# Exploring a minibinder's interface with a synthetase anticodon-binding domain protein

The target is an aminoacyl-tRNA synthetase class I anticodon-binding domain-containing protein from Candidatus Roizmanbacteria, possibly a single domain of it.

Target sequence: MCEFFFNQPHSTEAVDLLSDKKELLGNIYKKLEGIKEWKANIIGEEMMELVKEKKMKTGEFFMILRIIITGRKISPPLNESMEILGKEECLKRLTKG

The site spans helices and neighboring loops, where a hydrophobic patch lies among charged side chains and exposed backbone. The binder has 80 residues and meets the site mainly through helices 2 and 3.

Starting binder: MPRKNLSAREIAREIDRIVSAFVREFERARRRGASEEEKERVYEKYMDRIDDIVDENDARGAFNIIDLAYYILFRVKFNQ

Predicted starting complex, target first:
């Protein structure tokens, strides 16, 4: 997964990967949507909680989140970038990515 | 040093050790002309070490440190 920079996979593997990616993005969306105070420290804490709750590979999580949110144009830290972008914009990117 | 129940400060210290070791080992492999498979193995080893720290500890307060660590690993690997 970490070597995963989205070469097109075979049909069976593509279905599994797309399903896993969609579920991950949905989980992130729900977690962010529930944040009442849109501050970088809270965003970061919620994201780490989600990773732990779902027993995700953390490196894969960060890679996917960075691609979706920053498009490789915004330098870390991700949580500060998300605060600056705003909640509505982050949620929009999660549904269009 | 135990890798469980680390404070945020201890997590930061462990992450710094992992990133430093990765950079040394990856750059040494690159300079020797190591295969892409060997460089990938080095990268995956250190990604897993960071994942282990997160999995074994309460890392909620360490997002920035962990984010920066993965960014460095990504940049070193993909900027070869």
């Amino acid at each position: 997964m970490c070597e995963f920079f989205f070469n097109q996979p075979h049909s069976t593997e593509a279905v599994d990967l797309l399903s896993d990616k969609k579920e991950l993005l949905g989980n992130i969306y729900k977690k962010l949507e529930g944040i009442k105070e849109w501050k970088a420290n809270i965003i970061g804490e919620e994201m780490m909680e989600l990773v732990k709750e779902k027993k995700m590979k953390t490196g894969e999580f960060f890679m996917i989140l960075r691609i979706i949110i920053t498009g490789r144009k915004i330098s870390p830290p991700l949580n500060e970038s998300m605060e600056i972008l705003g909640k509505e914009e982050c949620l929009k990117r999660l549904t269009k990515g | 040093m135990p890798r469980k129940n680390l404070s945020a400060r201890e997590i930061a210290r462990e992450i710094d050790r992992i990133v430093s070791a990765f950079v040394r080992e990856f750059e040494r492999a690159r300079r020797r002309g190591a295969s892409e498979e060997e460089k990938e193995r080095v990268y995956e080893k250190y990604m897993d070490r960071i994942d282990d720290i997160v999995d074994e500890n309460d890392a909620r307060g360490a997002f920035n440190i962990i984010d920066l660590a993965y960014y460095i690993l990504f940049r070193v690997k993909f900027n070869q």

All structures and outcomes here are computed, and none has been checked by experiment. Each variant is built on and compared with the working design, the best so far. Residues belong to the binder unless marked as the target's.

## Y70W

Y70, in helix 3, rests against target T58, G59 and F62 and hydrogen-bonds to the target G59 backbone. How does tryptophan compare?

Prediction: The calculation disfavors it and finds no reliable binding mode. The larger ring probably cannot reproduce tyrosine's fit and hydrogen bond.

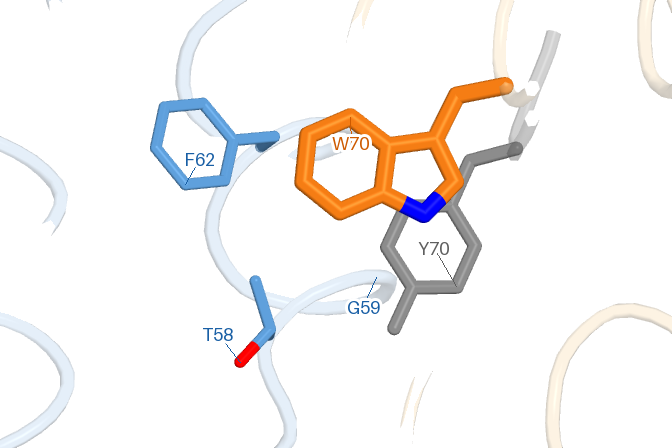
Y70W, with the old side chain gray, the new one orange, and target T58, G59 and F62 blue. These views use one predicted model apiece and draw its polar contacts as dashes; only those that persist from model to model count as bonds in the text.

## N64E + D67L + F74Y

In helix 3, N64 hydrogen-bonds to target N79, F74 touches target M63, and D67 forms a salt bridge with target R66 and a hydrogen bond to the target L78 backbone. What follows from replacing all three?

Prediction: The variant is predicted to bind worse. Its placement is uncertain, plausibly because leucine cannot make aspartate's polar bonds, though any of the mutations could contribute.

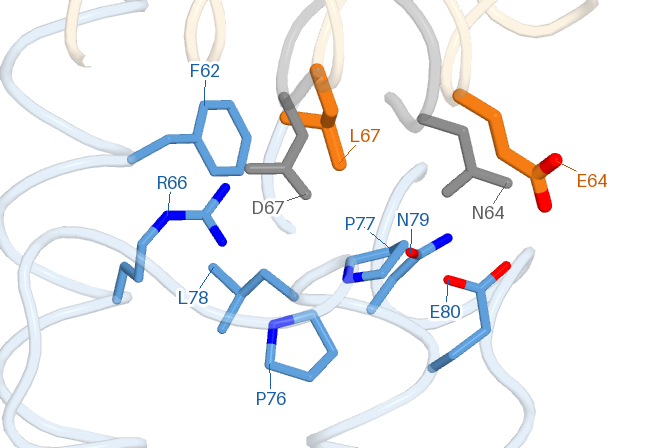
D67L and N64E near target R66, L78 and N79.

## A59L

A59, in the loop before helix 3, only grazes target M48. What does a larger hydrophobic side chain do?

Prediction: Leucine is predicted to impair binding. No dependable complex emerges, so the loop may lack room for it.

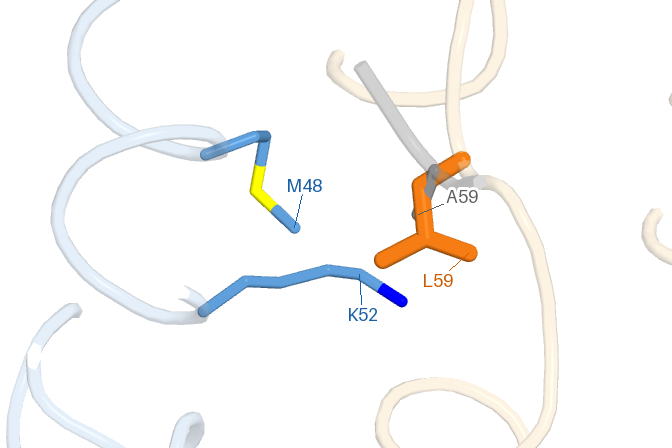
A59L beside target M48 and K52.

## F63K + F78W

F63 nestles among target G44, M47, M48, F62, L78 and N79, while F78, farther along helix 3, has no lasting contact. How do lysine and tryptophan fare?

Prediction: This is a predicted loss, with no settled pose. Burying a charge in a hydrophobic pocket is the likelier cause, although F78W is not tested separately.

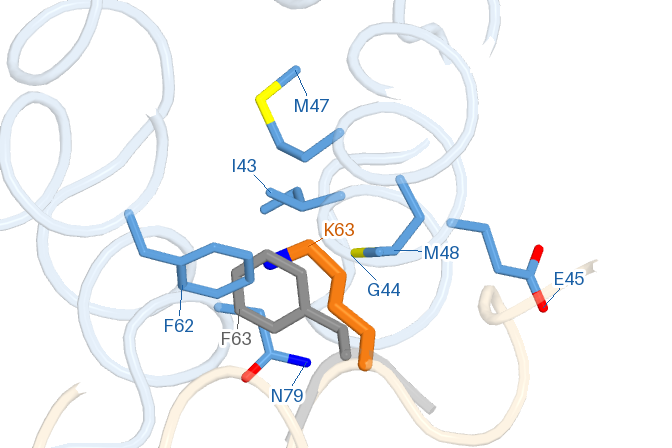
F63K laid onto the earlier pose, among target G44, M47, M48 and F62.

## I66L

I66, in helix 3, leans on target F62. Does moving its branch point matter?

Prediction: The mutation is predicted to improve binding and joins the working design. L66 reaches target M48 as well as F62, and F63 picks up target L65, although some contacts go, including V54's with target M48. Leucine's shape probably suits the patch better, and it generally favors helices.

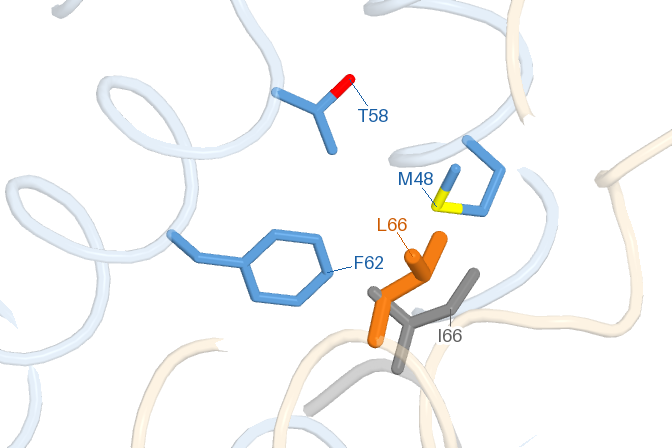
I66L with target M48, T58 and F62.

## V54H + D67F

V54, in helix 2, sits against target T58, and D67 pairs with target R66. What if both become rings?

Prediction: A large predicted loss results, and the binder has no convincing placement. Crowding at 54 and removal of the salt bridge are both plausible causes.

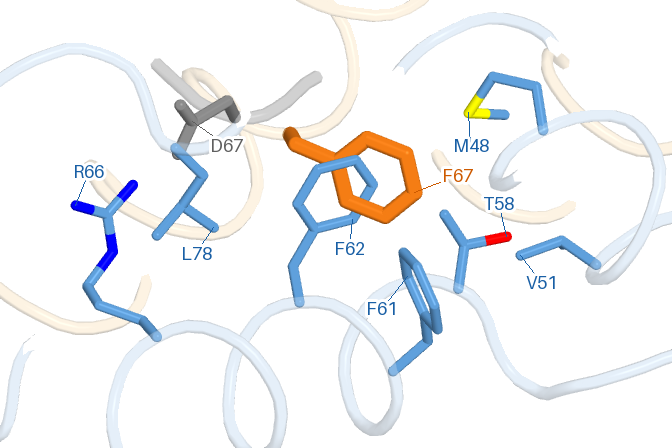
D67F laid onto the earlier pose, near target F62, R66 and L78.

## V54A + F74H

V54 touches target T58, and F74 touches target M63. How do a smaller residue at 54 and a more polar ring at 74 perform?

Prediction: The pair is predicted to be harmful. The pose is unresolved, and either mutation might weaken nonpolar packing.

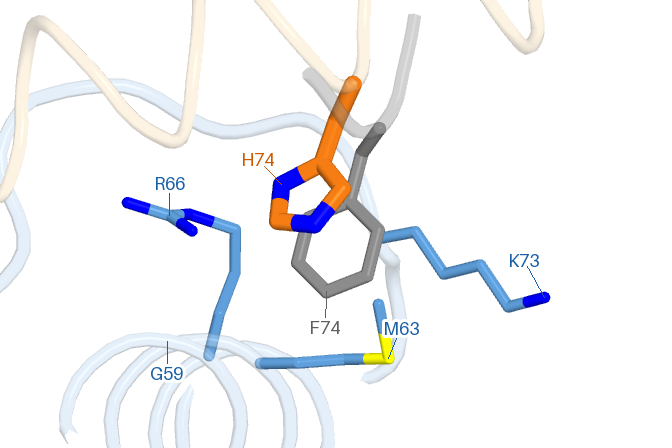
F74H near target G59, M63, R66 and K73.

## V54D

What happens when aspartate alone replaces the valine lying against target T58?

Prediction: The calculation strongly disfavors it, leaving no reliable complex. A carboxylate here probably sheds water without adequate compensation.

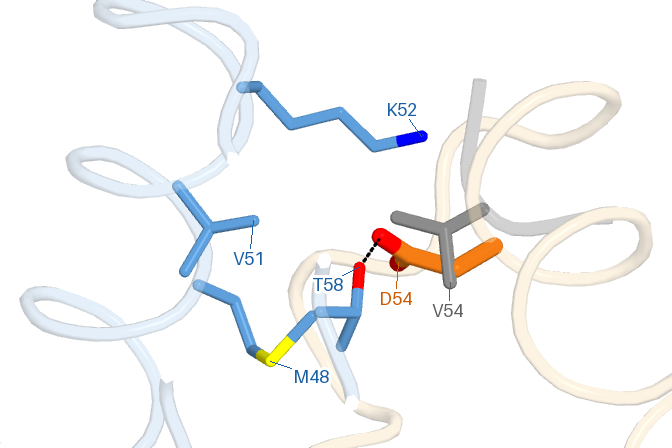
V54D amid target M48, V51, K52 and T58.

## V54M + N64H

V54 contacts target T58, and N64 hydrogen-bonds to target N79. How do methionine and histidine compare?

Prediction: The variant is predicted to bind far worse, and its docking is uncertain. Methionine may be too long, or histidine may disrupt the hydrogen bond.

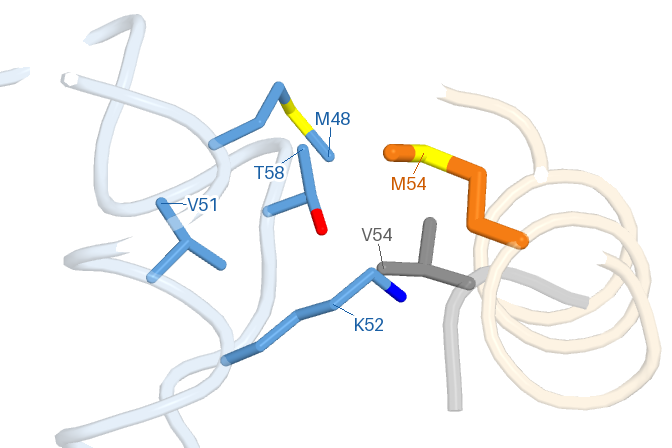
V54M amid target M48, V51, K52 and T58.

## R75Y

R75, in helix 3, lies against target I74. What does an aromatic side chain change?

Prediction: Tyrosine brings a predicted loss. It still touches target I74, so the contacts do not explain the result.

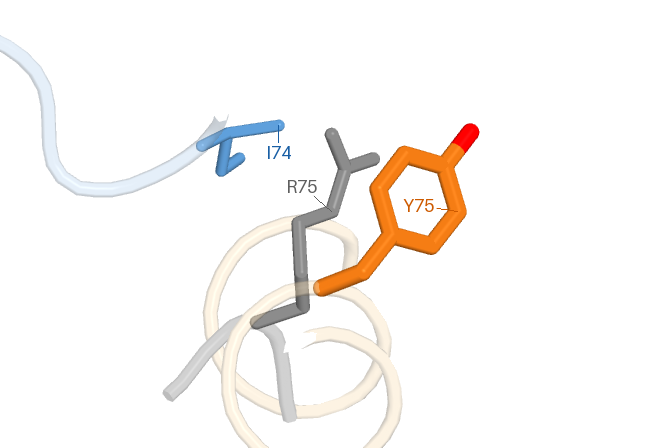
R75Y beside target I74.

## F63M + L66I

F63 fills the hydrophobic pocket, and L66 spans target M48 and F62. What comes of methionine at 63 with isoleucine restored at 66?

Prediction: Together they are predicted to impair binding severely, with no clear pose. Isoleucine has already proved less favored, and flexible methionine may also fill the pocket less well than a ring.

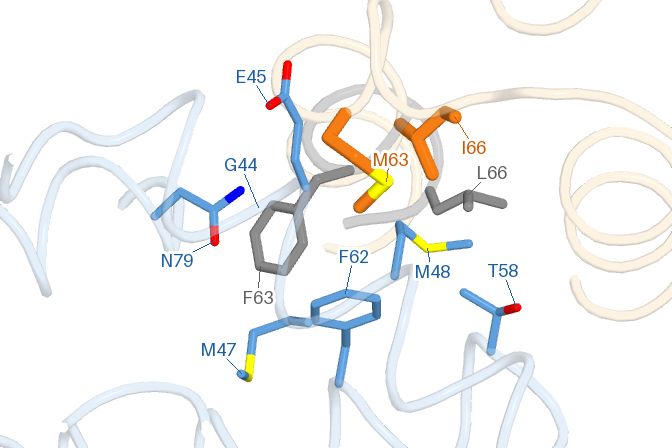
F63M and L66I near target M47, M48, T58 and F62.

## R60Q + L66A

Loop residue R60 now only brushes target G44, E45 and M48, while L66 contacts target M48 and F62. What does shortening both do?

Prediction: The calculation disfavors the pair and cannot place the binder firmly. Alanine probably leaves a gap over the hydrophobic patch, though glutamine's share is unknown.

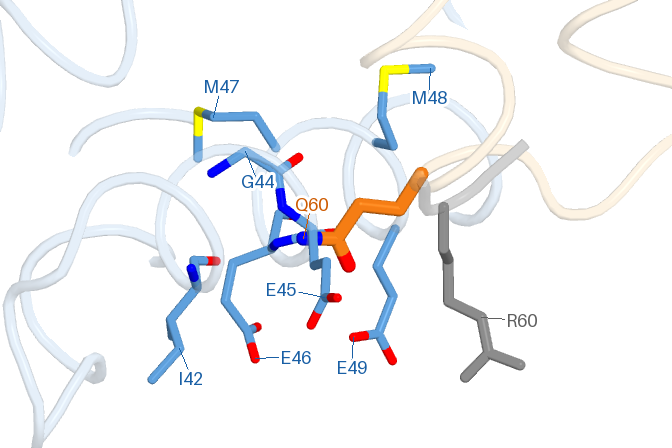
R60Q laid onto the earlier pose, near target G44, E45 and M48.

## Y43F + Y71N + N79G

Y71, in helix 3, now rests on target I74. Neither Y43 in helix 2 nor the binder's own N79, near its end, keeps a target contact. How does this trio fare?

Prediction: A large predicted gain carries all three into the working design. N71 retains target I74 and hydrogen-bonds to target R66 and the target S75 backbone, while F78 gains target M63 and K73. A short amide plausibly suits this polar edge. F43 and G79 stay off the interface but may contribute indirectly.

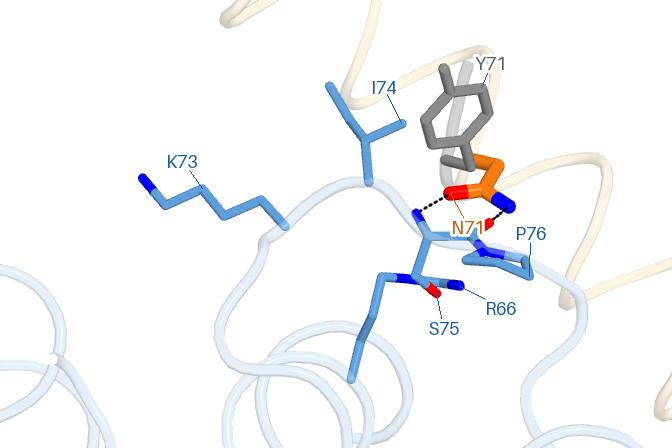
Y71N with target R66, I74 and S75.

## D67Y

D67 touches target F62, pairs with target R66 and bonds to the target L78 backbone. What is the effect of tyrosine alone?

Prediction: It is predicted to be very harmful, and no trustworthy pose remains. Consistent with the leucine and phenylalanine variants, this spot seems to need a compact carboxylate.

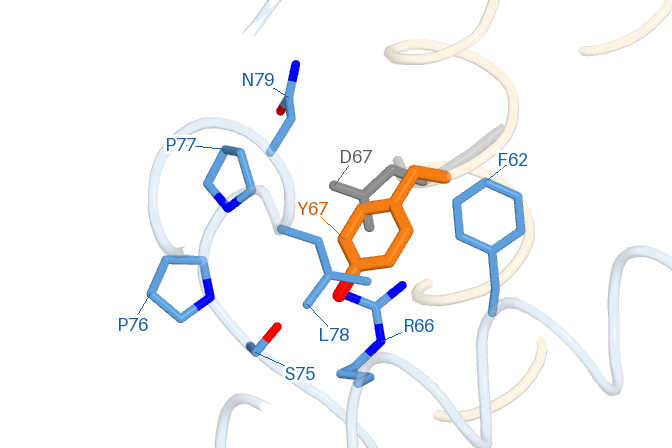
D67Y laid onto the earlier pose, near target F62, R66 and L78.

## R60H + F63Y + F74M

R60 skims the target surface, F63 reaches target M47, L65 and L78 within the pocket, and F74 meets target M63. What do these replacements bring?

Prediction: The variant is predicted to bind much worse. Y63 hydrogen-bonds to the target N79 backbone but loses those pocket contacts, while H60 moves to target V51 and K52, and M74 adds target K73. The hydroxyl may keep the ring from seating deeply, though its effect is not isolated.

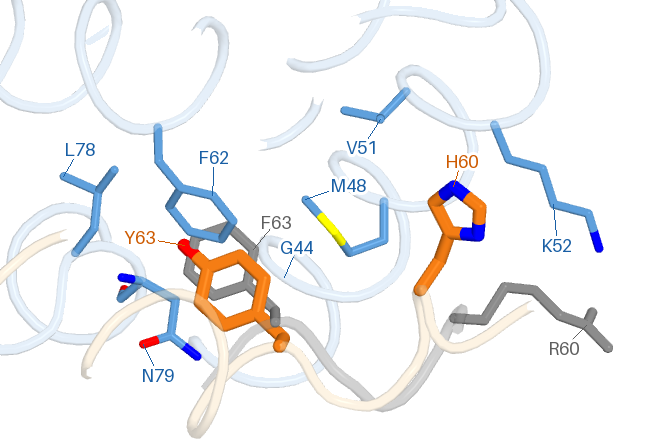
F63Y and R60H with target M48, V51, K52, F62 and N79.

## R60Y + L66M

R60 has only glancing contacts, and L66 covers target M48 and F62. How do tyrosine and methionine perform?

Prediction: The outcome is a predicted loss. Y60 meets target K52 and M66 adds target T58, but V54, F63 and F78 lose target T58, L65 and M63, respectively. The new contacts may come at the expense of better packing elsewhere.

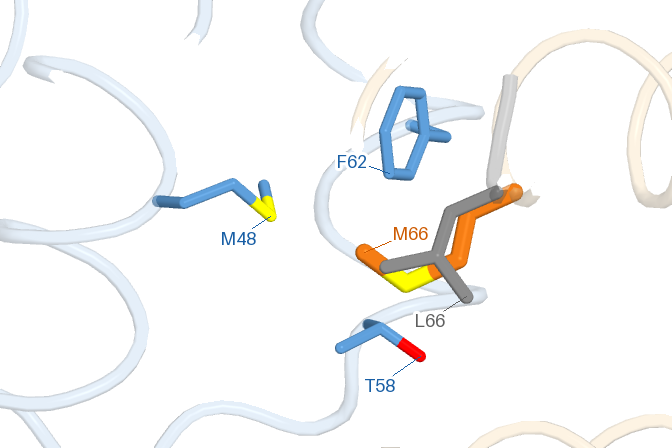
L66M with target M48, T58 and F62.

## R75Q

R75 leans on target I74. Does a neutral polar replacement matter?

Prediction: Glutamine is predicted to be harmless but no better, so the working design keeps arginine. The contact with target I74 persists, suggesting that the charge is dispensable.

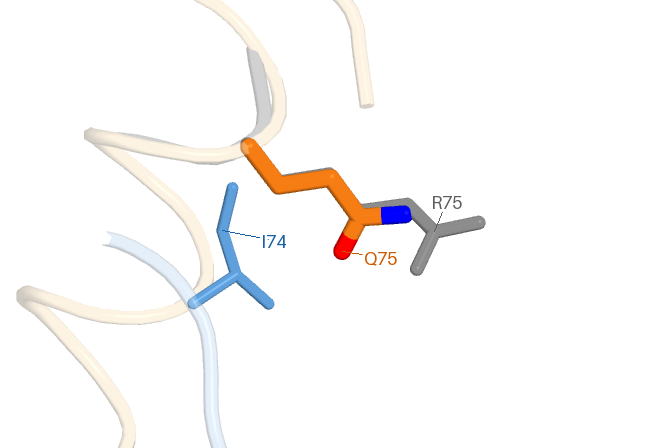
R75Q beside target I74.

## R30L + A59S

R30, in helix 1, has no persistent target contact, and A59 lightly touches target M48. What do leucine and serine do?

Prediction: The calculation favors the pair, and both enter the working design. L30 stays off the interface, and S59 just grazes target M48 and K52. D51 gains packing against target T58, while the binder's M47 loses target G59. These small shifts do not clearly explain the gain.

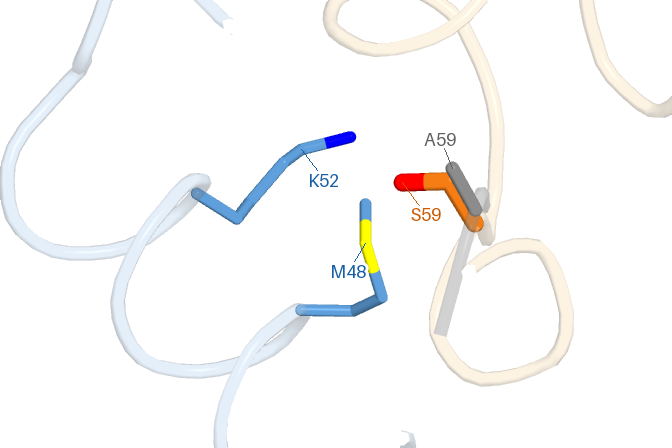
A59S near target M48 and K52.

## F63L + F74V

F63 occupies the pocket around target M47 and F62, and F74 covers target M63. How do aliphatic side chains compare?

Prediction: They are predicted to impair binding greatly, leaving the complex poorly defined. Hydrophobicity alone seems insufficient at one or both positions.

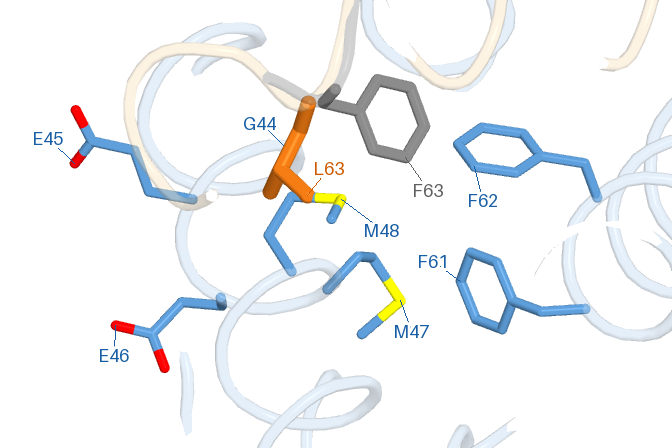
F63L laid onto the earlier pose, among target G44, M47, M48 and F62.

## Y43F + I66L + Y71N + N79G + R30L + A59S

The best design overall carries these six mutations. It is predicted to bind far better than the start, with a confidently modelled interface.

Final binder: MPRKNLSAREIAREIDRIVSAFVREFERALRRGASEEEKERVFEKYMDRIDDIVDENDSRGAFNILDLAYNILFRVKFGQ

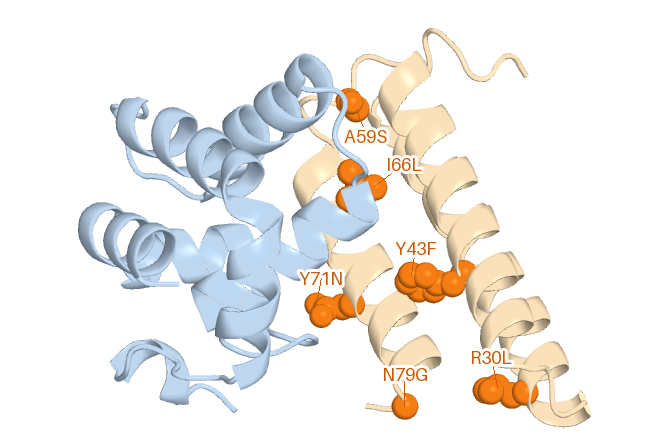
The final complex, with the target pale blue, the binder pale orange and side chains that differ from the start as orange spheres.

## What this target wants

The predictions favor a hydrophobic center on helix 3: phenylalanine at 63 in the pocket, leucine at 66 across target M48 and F62, and tyrosine at 70 against target T58 and G59. F74 and F78 extend this packing to target M63.

At the polar edge they favor short hydrogen-bonding side chains, with D67 and N71 engaging target R66 and nearby backbone, and N64 meeting target N79. On helix 2, D51 and a compact, nonpolar V54 hold target T58. Position 59 does best small, and 75 accepts arginine or glutamine.

The calculations disfavor aspartate at 54, leucine at 59, tryptophan at 70 and tyrosine at 75. Every variant replacing V54, F63, N64, D67 or F74 is also a predicted loss, although most combine several mutations.